# Minibinder variants against ThiS

The target is the thiamine biosynthesis protein ThiS from Thermoplasmata.

Target sequence: MIEVNGKQVEWRKDETVDGLLKRMGYSFPIVIVRVNDRVVPYTEFSRFVVPDNSKIDVVRLVSGG

Starting binder sequence: MSELGRRREFERLARLVFKAGFRFFLEDPNISLAEFVRRVARSGIRGSEATIREYANSQYGFMRDIFADPRKKAEFRRVAEYI

The two are predicted to dock like this:
């Protein structure tokens, strides 16, 4: 299991950050992703493999905060 | 600081860095990574300089993707003005 913004989510072997975001239904306005307190640059989303038992924080651009 | 508080601070900084960074790309679409990070770090955002630089660095590629596509640029201009 992994934790995405405090929600328990199934871990998948070899899933990258962009694969996880797509599976979670996160659309276009993503600004920053942090995996186990490591910030993942936008350009690395397609190759950064998410470890099992990770904590993931995702910031989305949203109206009103 | 609580976990909720750390999450709110993370979100606050990420959004402010985006807003500042968008403005600097409008001013100079060919801005380098190093200059982009420097300008964001000096833009008056309250917080750890090291964290602000890390966030700016992480968003640079996103900014380039936005500014390469007129539709994305128009959409995110409205978002940056709103936040």
């Amino acid at each position: 299991m992994i934790e995405v913004n405090g929600k328990q989510v199934e871990w998948r072997k070899d899933e990258t950050v962009d694969g996880l975001l797509k599976r979670m239904g996160y659309s276009f306005p993503i600004v920053i992703v942090r995996v186990n307190d490591r910030v993942v640059p936008y350009t690395e989303f397609s190759r950064f493999v998410v470890p099992d038992n990770s904590k993931i924080d995702v910031v989305r651009l949203v109206s009103g905060g | 600081m609580s976990e909720l508080g750390r999450r709110r601070e993370f979100e606050r900084l990420a959004r402010l860095v985006f807003k500042a960074g968008f403005r600097f790309f409008l001013e100079d679409p060919n801005i380098s990574l190093a200059e982009f990070v420097r300008r964001v770090a000096r833009s008056g955002i309250r917080g750890s300089e090291a964290t602000i630089r890390e966030y700016a660095n992480s968003q640079y590629g996103f900014m380039r993707d936005i500014f390469a596509d007129p539709r994305k640029k128009a959409e995110f201009r409205r978002v940056a003005e709103y936040i």

All structures and binding outcomes here come from computed predictions, not from measurement.

1. With Phe62→Trp in binder helix 3, the variant is predicted to bind less tightly than the starting design. Phe62 rests against target Tyr42, whereas the Trp variant cannot be placed on the target with confidence. The larger indole ring may not fit this site. The starting sequence remains the working design.

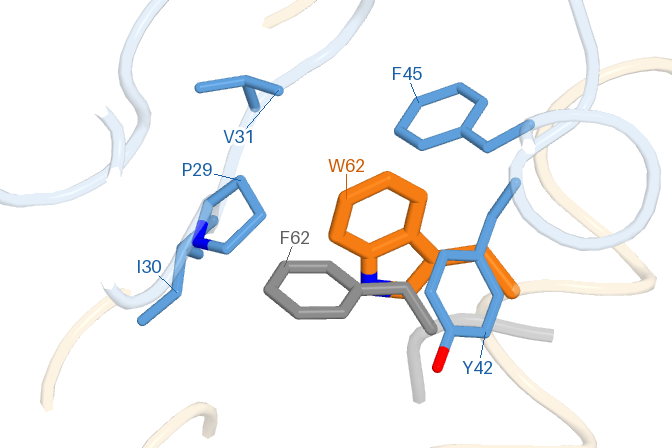
Phe62→Trp, with the old side chain in gray, the new one in orange, and target Pro29, Ile30, Val31, Tyr42 and Phe45 in blue. These views use one predicted model apiece and draw its polar contacts as dashes; a bond that most other predictions lack is treated as absent in the text.

2. Phe18→Gln in binder helix 1 is, in a word, worse in the prediction. Phe18 lies against target Val31 and Leu61, and with Gln there is no reliable model of the complex. A polar amide is probably a poor substitute for an aromatic ring on this nonpolar patch, and Phe18 stays.

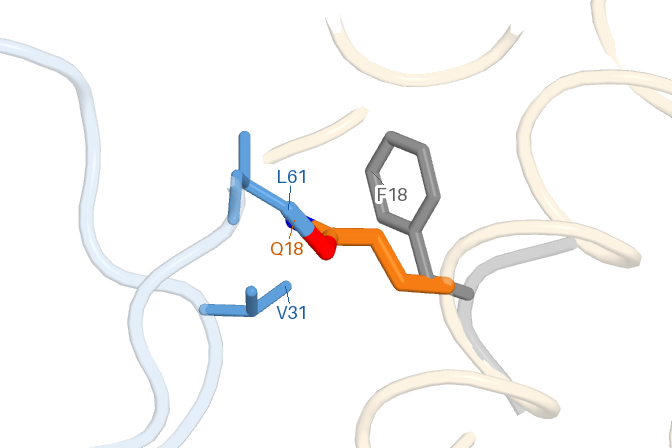
Phe18→Gln beside target Val31 and Leu61.

3. Lys72→Ala in binder helix 4 is predicted to underperform the working design. Neither residue has a steady contact with the target, and the only new contact lies elsewhere, between binder Glu3 and target Lys55. The contacts do not explain the result. The mutation is dropped.

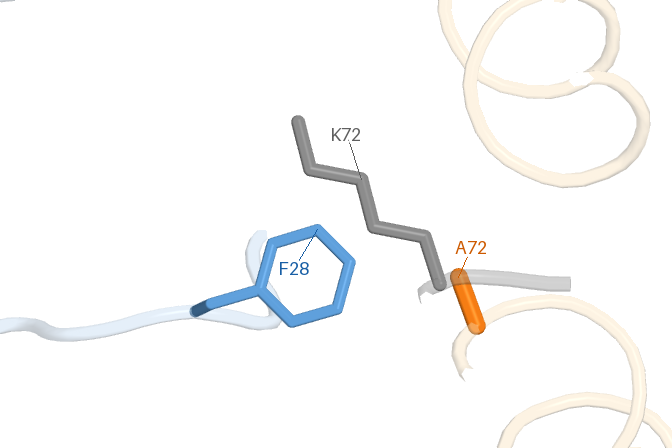
Lys72→Ala, shown with target Phe28.

4. The Tyr55→Leu variant is predicted to bind more tightly than the working design. In binder helix 3, Tyr55 sits against target Ile32 and Val39, which Leu only grazes. Binder Phe10 now reaches target Val39 and binder Gln59 meets target Ile32, while binder Phe18 and Phe76 lose target Val31 and Leu61, respectively. The smaller side chain may let its neighbors settle onto the nonpolar surface that Tyr covered. Leu55 is carried forward.

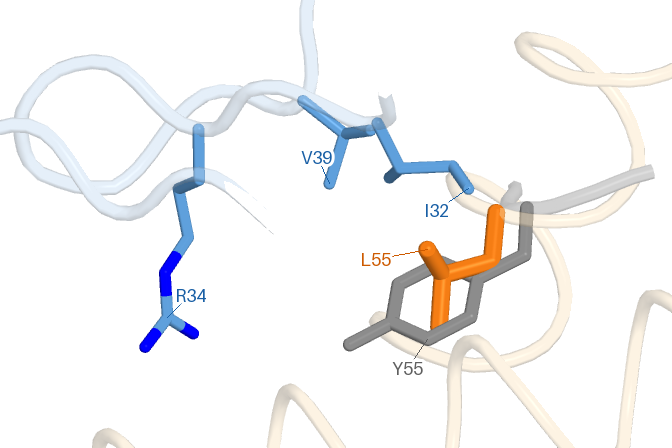
Tyr55→Leu with target Ile32, Arg34 and Val39.

5. For Glu75→Arg in binder helix 4, the computed verdict is neutral. Glu75 has no lasting partner on the target, and Arg reaches target Pro29. That added contact brings no evident benefit, so the working design keeps Glu75.

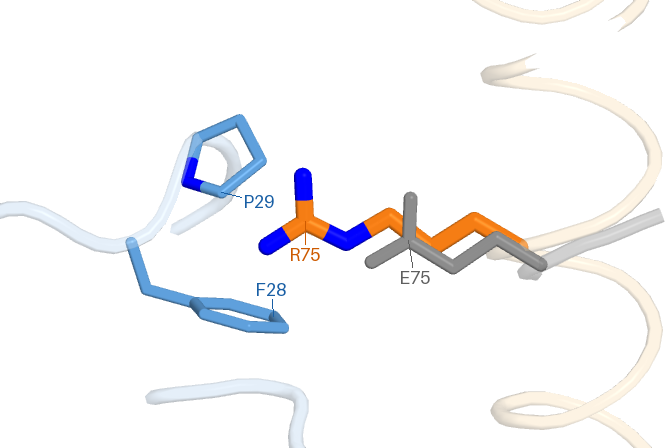
Glu75→Arg near target Phe28 and Pro29.

6. Together, Arg6→Trp, Ala14→Met and Ser58→Tyr are predicted to fall far short of the working design. Beforehand, binder Arg6 just brushes target Arg34, Ala14 nestles against target Ile32 and Val59, and Ser58 shares a backbone-to-backbone hydrogen bond with target Tyr42. The variant has no dependable bound arrangement. Bulk at the closely seated positions 14 and 58 could hold the chains apart, though no single mutation can be blamed. None is kept.

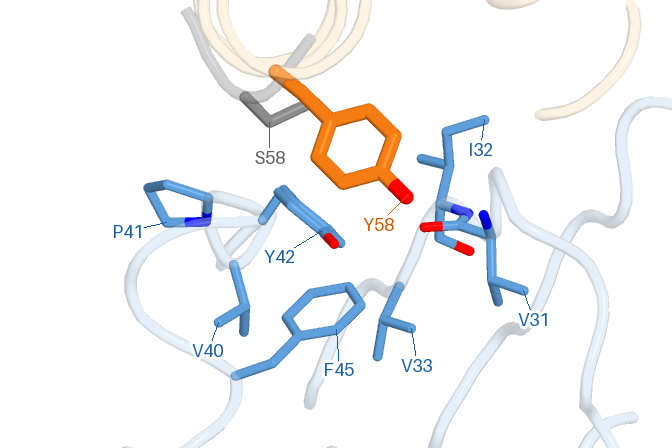
Ser58→Tyr, with the variant laid onto the earlier design's pose, among target residues including Ile32, Val40, Pro41 and Tyr42.

7. The variant carrying Phe10→Leu, Phe62→Thr and Ile83→Leu is predicted to bind far less tightly than the working design. In binder helix 1, Phe10 spans target Ile32, Arg34, Val39, Asp57 and Val59, of which Leu retains only Arg34 and Val59. Thr62 keeps target Ile30 but loses Tyr42, and loop position 83 gives up its faint touch on target Leu61 and Val62. Binder Ser58 also trades its hydrogen bond with target Tyr42 for one to the Val40 backbone. Thinner packing at positions 10 and 62 is a plausible cause, but the effects are not separated. The set is discarded.

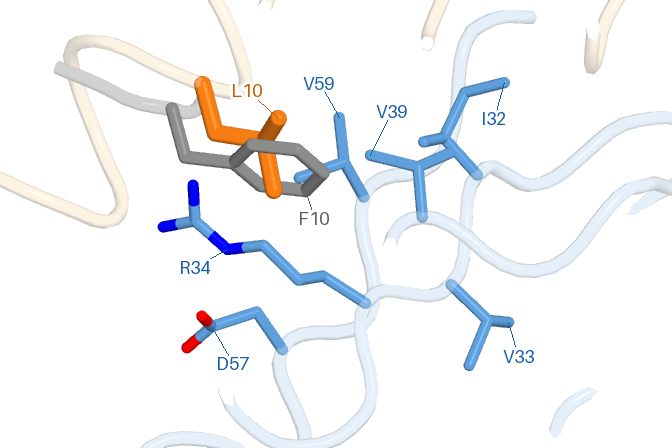
Phe10→Leu with target Ile32, Val33, Arg34, Val39, Asp57 and Val59.

8. Summed up in a word, the prediction for Ser58→Ala, Phe76→Ala and Tyr82→Ser is better. Ala58 preserves the backbone hydrogen bond to target Tyr42 and adds contact with target Val39, a suitable neighbor for a methyl group. In binder helix 4, Phe76 lies on target Pro29 and Ile30, whereas Ala only skims Ile30, and Ser82 holds on to target Ser63 but not Gly64. Elsewhere, binder Arg15, Phe62 and Asp65 gain packing against target Leu61, Ile32 and Tyr42, respectively. Trimming side chains may let the binder seat more closely, though the credit cannot be divided. All three mutations join the working design.

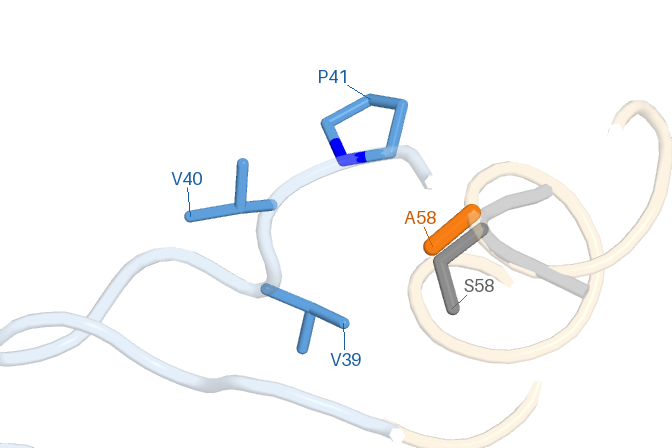
Ser58→Ala beside target Val39, Val40 and Pro41.

9. The set Arg7→Lys, Ala14→Tyr and Phe62→Ile is computed to underperform the working design by a wide margin. Binder Arg7 normally lies along target Asn5 and Asp57, Ala14 against target Ile32 and Val59, and Phe62 against target Ile30, Val31, Ile32 and Tyr42. No trustworthy complex emerges for the variant. Crowding by a ring at position 14 is one possibility, but the other mutations may contribute. The working design is unchanged.

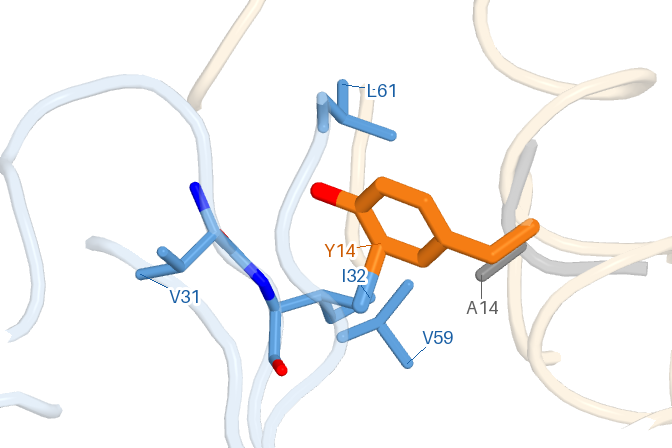
Ala14→Tyr with target Val31, Ile32, Val59 and Leu61.

10. With Ala14→Glu alone, predicted binding is far weaker than that of the working design. The Ala methyl group fits against target Ile32 and Val59, while the Glu variant finds no convincing placement. Glu is both longer and charged, so it may crowd the site, bury a carboxylate against nonpolar side chains, or both. Ala14 stays.

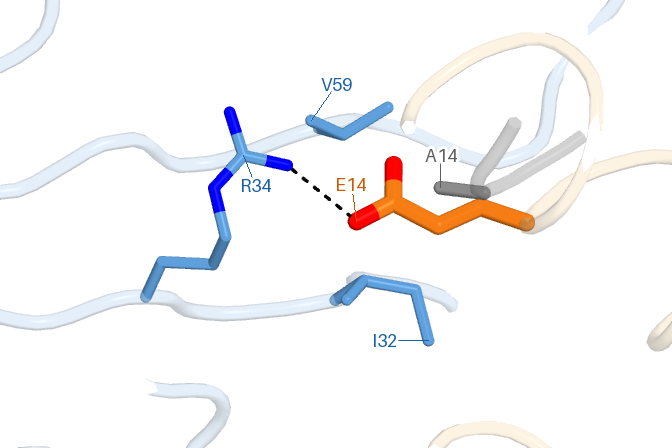
Ala14→Glu with target Ile32, Arg34 and Val59.

11. Gly61→Trp in binder helix 3 comes out worse in the prediction. Gly61 makes only glancing contact with target Tyr42 and Thr43. Trp leans on Thr43, but the backbone hydrogen bond between binder Ala58 and target Tyr42 disappears. The ring may gain its contact by nudging the helix away from the target backbone, and it is not kept.

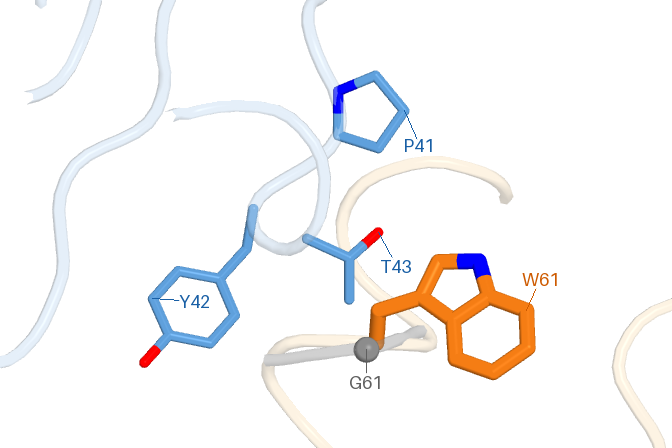
Gly61→Trp near target Pro41, Tyr42 and Thr43.

12. Phe10→Ile is predicted to trail far behind the working design. Of the broad target patch under Phe10, Ile holds only Arg34. Binder Arg15 also loses target Leu61, and binder Ala58 loses target Val39. Hydrophobicity alone seems insufficient here, since a short, branched side chain lacks the reach and flat face of a phenyl ring. Phe10 is retained.

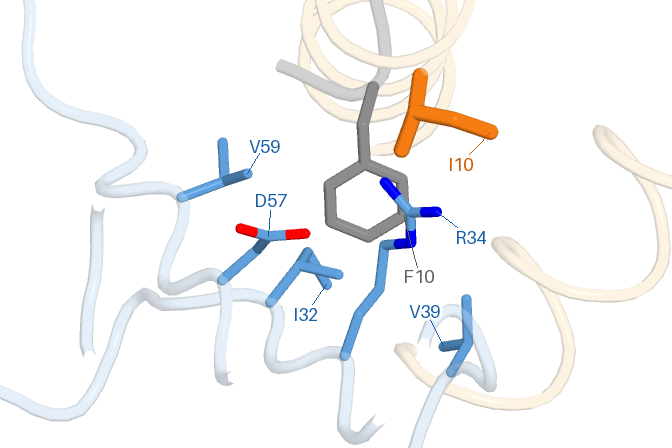
Phe10→Ile with target Ile32, Arg34, Val39, Asp57 and Val59.

13. The Asp65→Ala variant is expected to bind about as tightly as the working design. In binder helix 3, Asp65 both touches and hydrogen-bonds to target Tyr42, which Ala scarcely reaches. Binder Arg6 also comes near the like-charged target Arg34. The hydrogen bond appears to add little, perhaps because water can satisfy the same groups. With nothing gained, Asp65 stays.

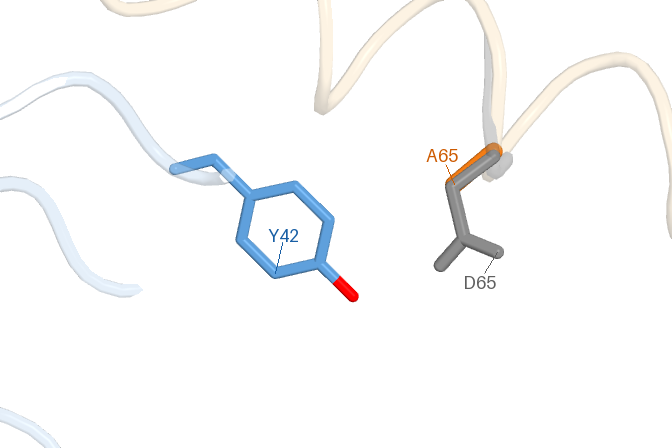
Asp65→Ala beside target Tyr42.

14. For Phe10→Tyr, the computed verdict is far worse. Tyr stays on target Arg34 and Val59 but leaves Ile32, Val39 and Asp57. The losses spread: binder Arg7 parts from target Asp57, binder Ala14 from target Ile32, and binder Glu54 no longer hydrogen-bonds to the target Val39 backbone. The added hydroxyl probably lacks room or a polar partner and displaces the ring. The mutation is dropped.

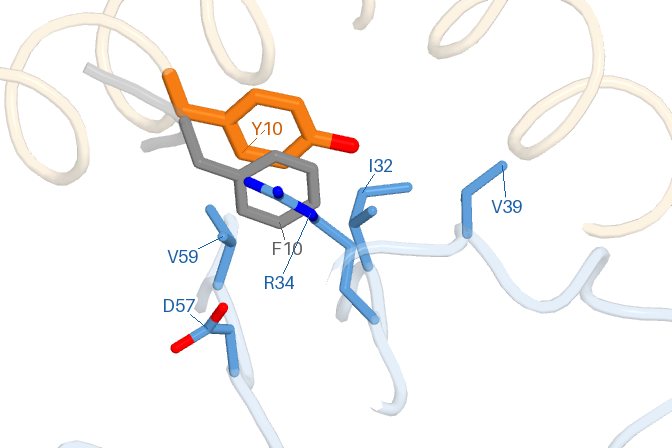
Phe10→Tyr among target Ile32, Arg34, Val39, Asp57 and Val59.

15. Arg7→Ala in binder helix 1 roughly matches the working design in predicted binding. Arg7 runs along target Asn5 and Asp57, whereas Ala has only a light touch on Asp57. Binder Arg15 also loses its hydrogen bond to the backbone of target Arg60. These polar contacts seem dispensable, but removing them offers no advantage, and Arg7 remains.

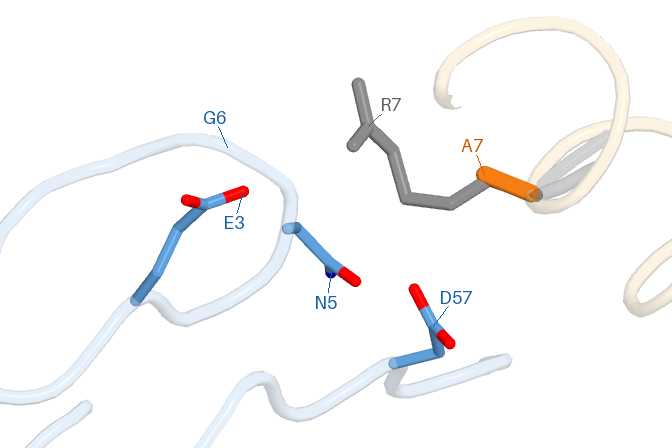
Arg7→Ala with target Glu3, Asn5, Gly6 and Asp57.

16. The Phe10→Glu variant is predicted to bind far less tightly than the working design. It removes the ring that covers target Ile32, Val39 and Val59, and the complex can no longer be modelled with confidence. Although target Arg34 could in principle pair with a carboxylate, the nonpolar surroundings and nearby target Asp57 likely disfavor one. Phe10 stays.

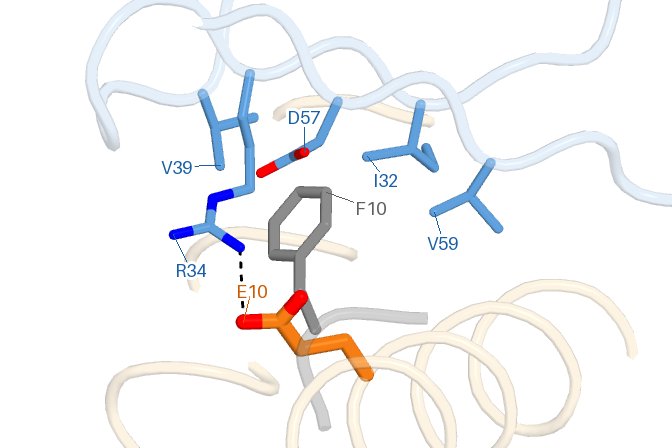
Phe10→Glu with target Ile32, Arg34, Val39, Asp57 and Val59.

17. Glu11→Arg, Ala14→Leu and Glu54→Leu are, in short, far worse in the prediction. In the working design, Glu11 touches target Val59, Ala14 meets target Ile32 and Val59, and Glu54 lies against target Val39 and hydrogen-bonds to its backbone. The variant's position on the target is unresolved. Leu may be too large at position 14, and at 54 its side chain cannot hydrogen-bond, but neither effect is isolated from the charge reversal at 11. None is carried forward.

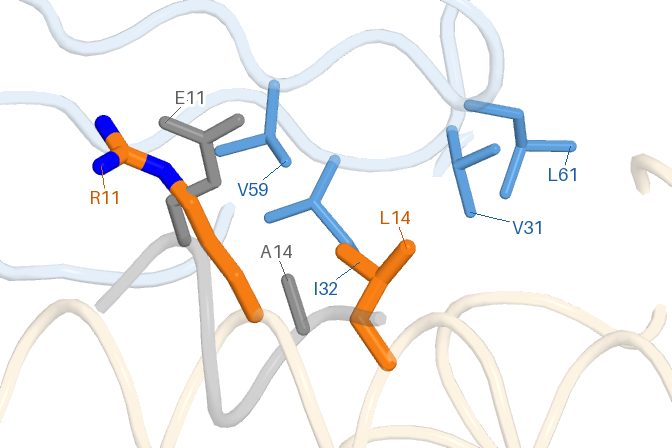
Ala14→Leu and Glu11→Arg with target Val31, Ile32, Val59 and Leu61.

18. Phe62→Met is predicted to outperform the working design. Met keeps target Ile30 and Tyr42 while giving up Val31 and Ile32, and binder Arg15 loses its hydrogen bond to the target Arg60 backbone. The contacts alone do not explain the gain. A flexible, unbranched side chain may adapt to this site more easily than a rigid ring, which would also fit the result for Trp. Met62 is kept.

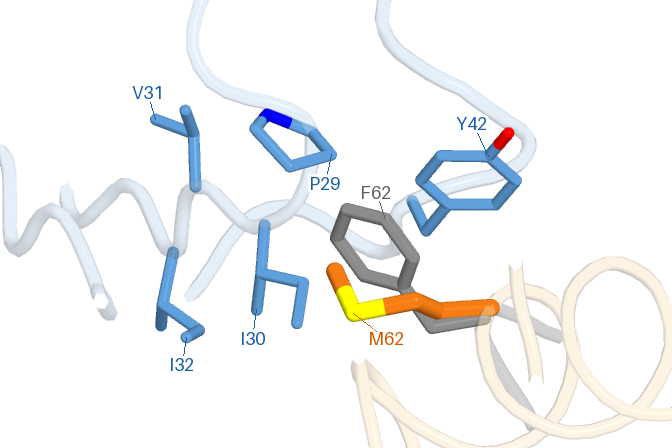
Phe62→Met with target Pro29, Ile30, Val31, Ile32 and Tyr42.

The best design overall is variant 18, which carries Tyr55→Leu, Ser58→Ala, Phe62→Met, Phe76→Ala and Tyr82→Ser. Its predicted binding is far better than that of the starting design, and its interface is modelled with confidence.

Final binder sequence: MSELGRRREFERLARLVFKAGFRFFLEDPNISLAEFVRRVARSGIRGSEATIRELANAQYGMMRDIFADPRKKAEARRVAESI

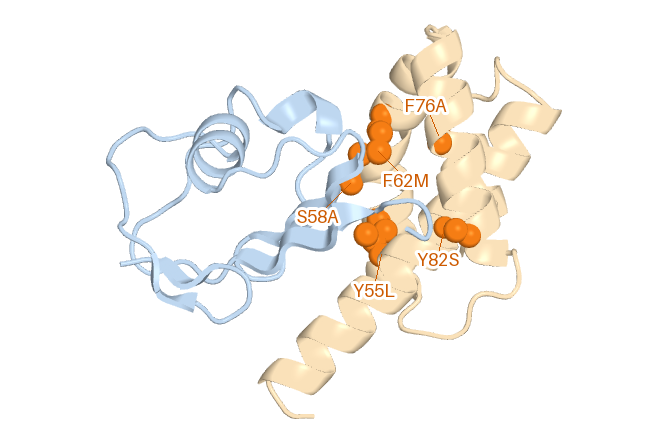
The whole final complex, with the target in pale blue, the binder in pale orange and the side chains that differ from the start as orange spheres.

The predictions favor a binder that fits closely over the target's nonpolar Ile30, Ile32, Val39, Val59 and Leu61. In binder helix 1, they call for Phe at position 10, where Ile, Tyr and Glu each do far worse. They also favor a small Ala at 14, where every variant with a larger residue fares badly, although only Glu is tested alone. At 18, Phe is preferred to polar Gln.

In binder helix 3, the predictions favor Leu over Tyr at 55 and flexible Met over Phe or Trp at 62. Position 58 does well as Ala, with its backbone hydrogen-bonded to target Tyr42, though that gain is shared with the smaller residues at 76 and 82 in helix 4. The polar side chains of binder Arg7 and Asp65 can each be removed at little predicted cost, whereas Lys72 is worth keeping despite having no steady contact. The changes to avoid are charged or polar groups on the nonpolar patch and added bulk where the binder's helices run close to the target, as at positions 14 and 61.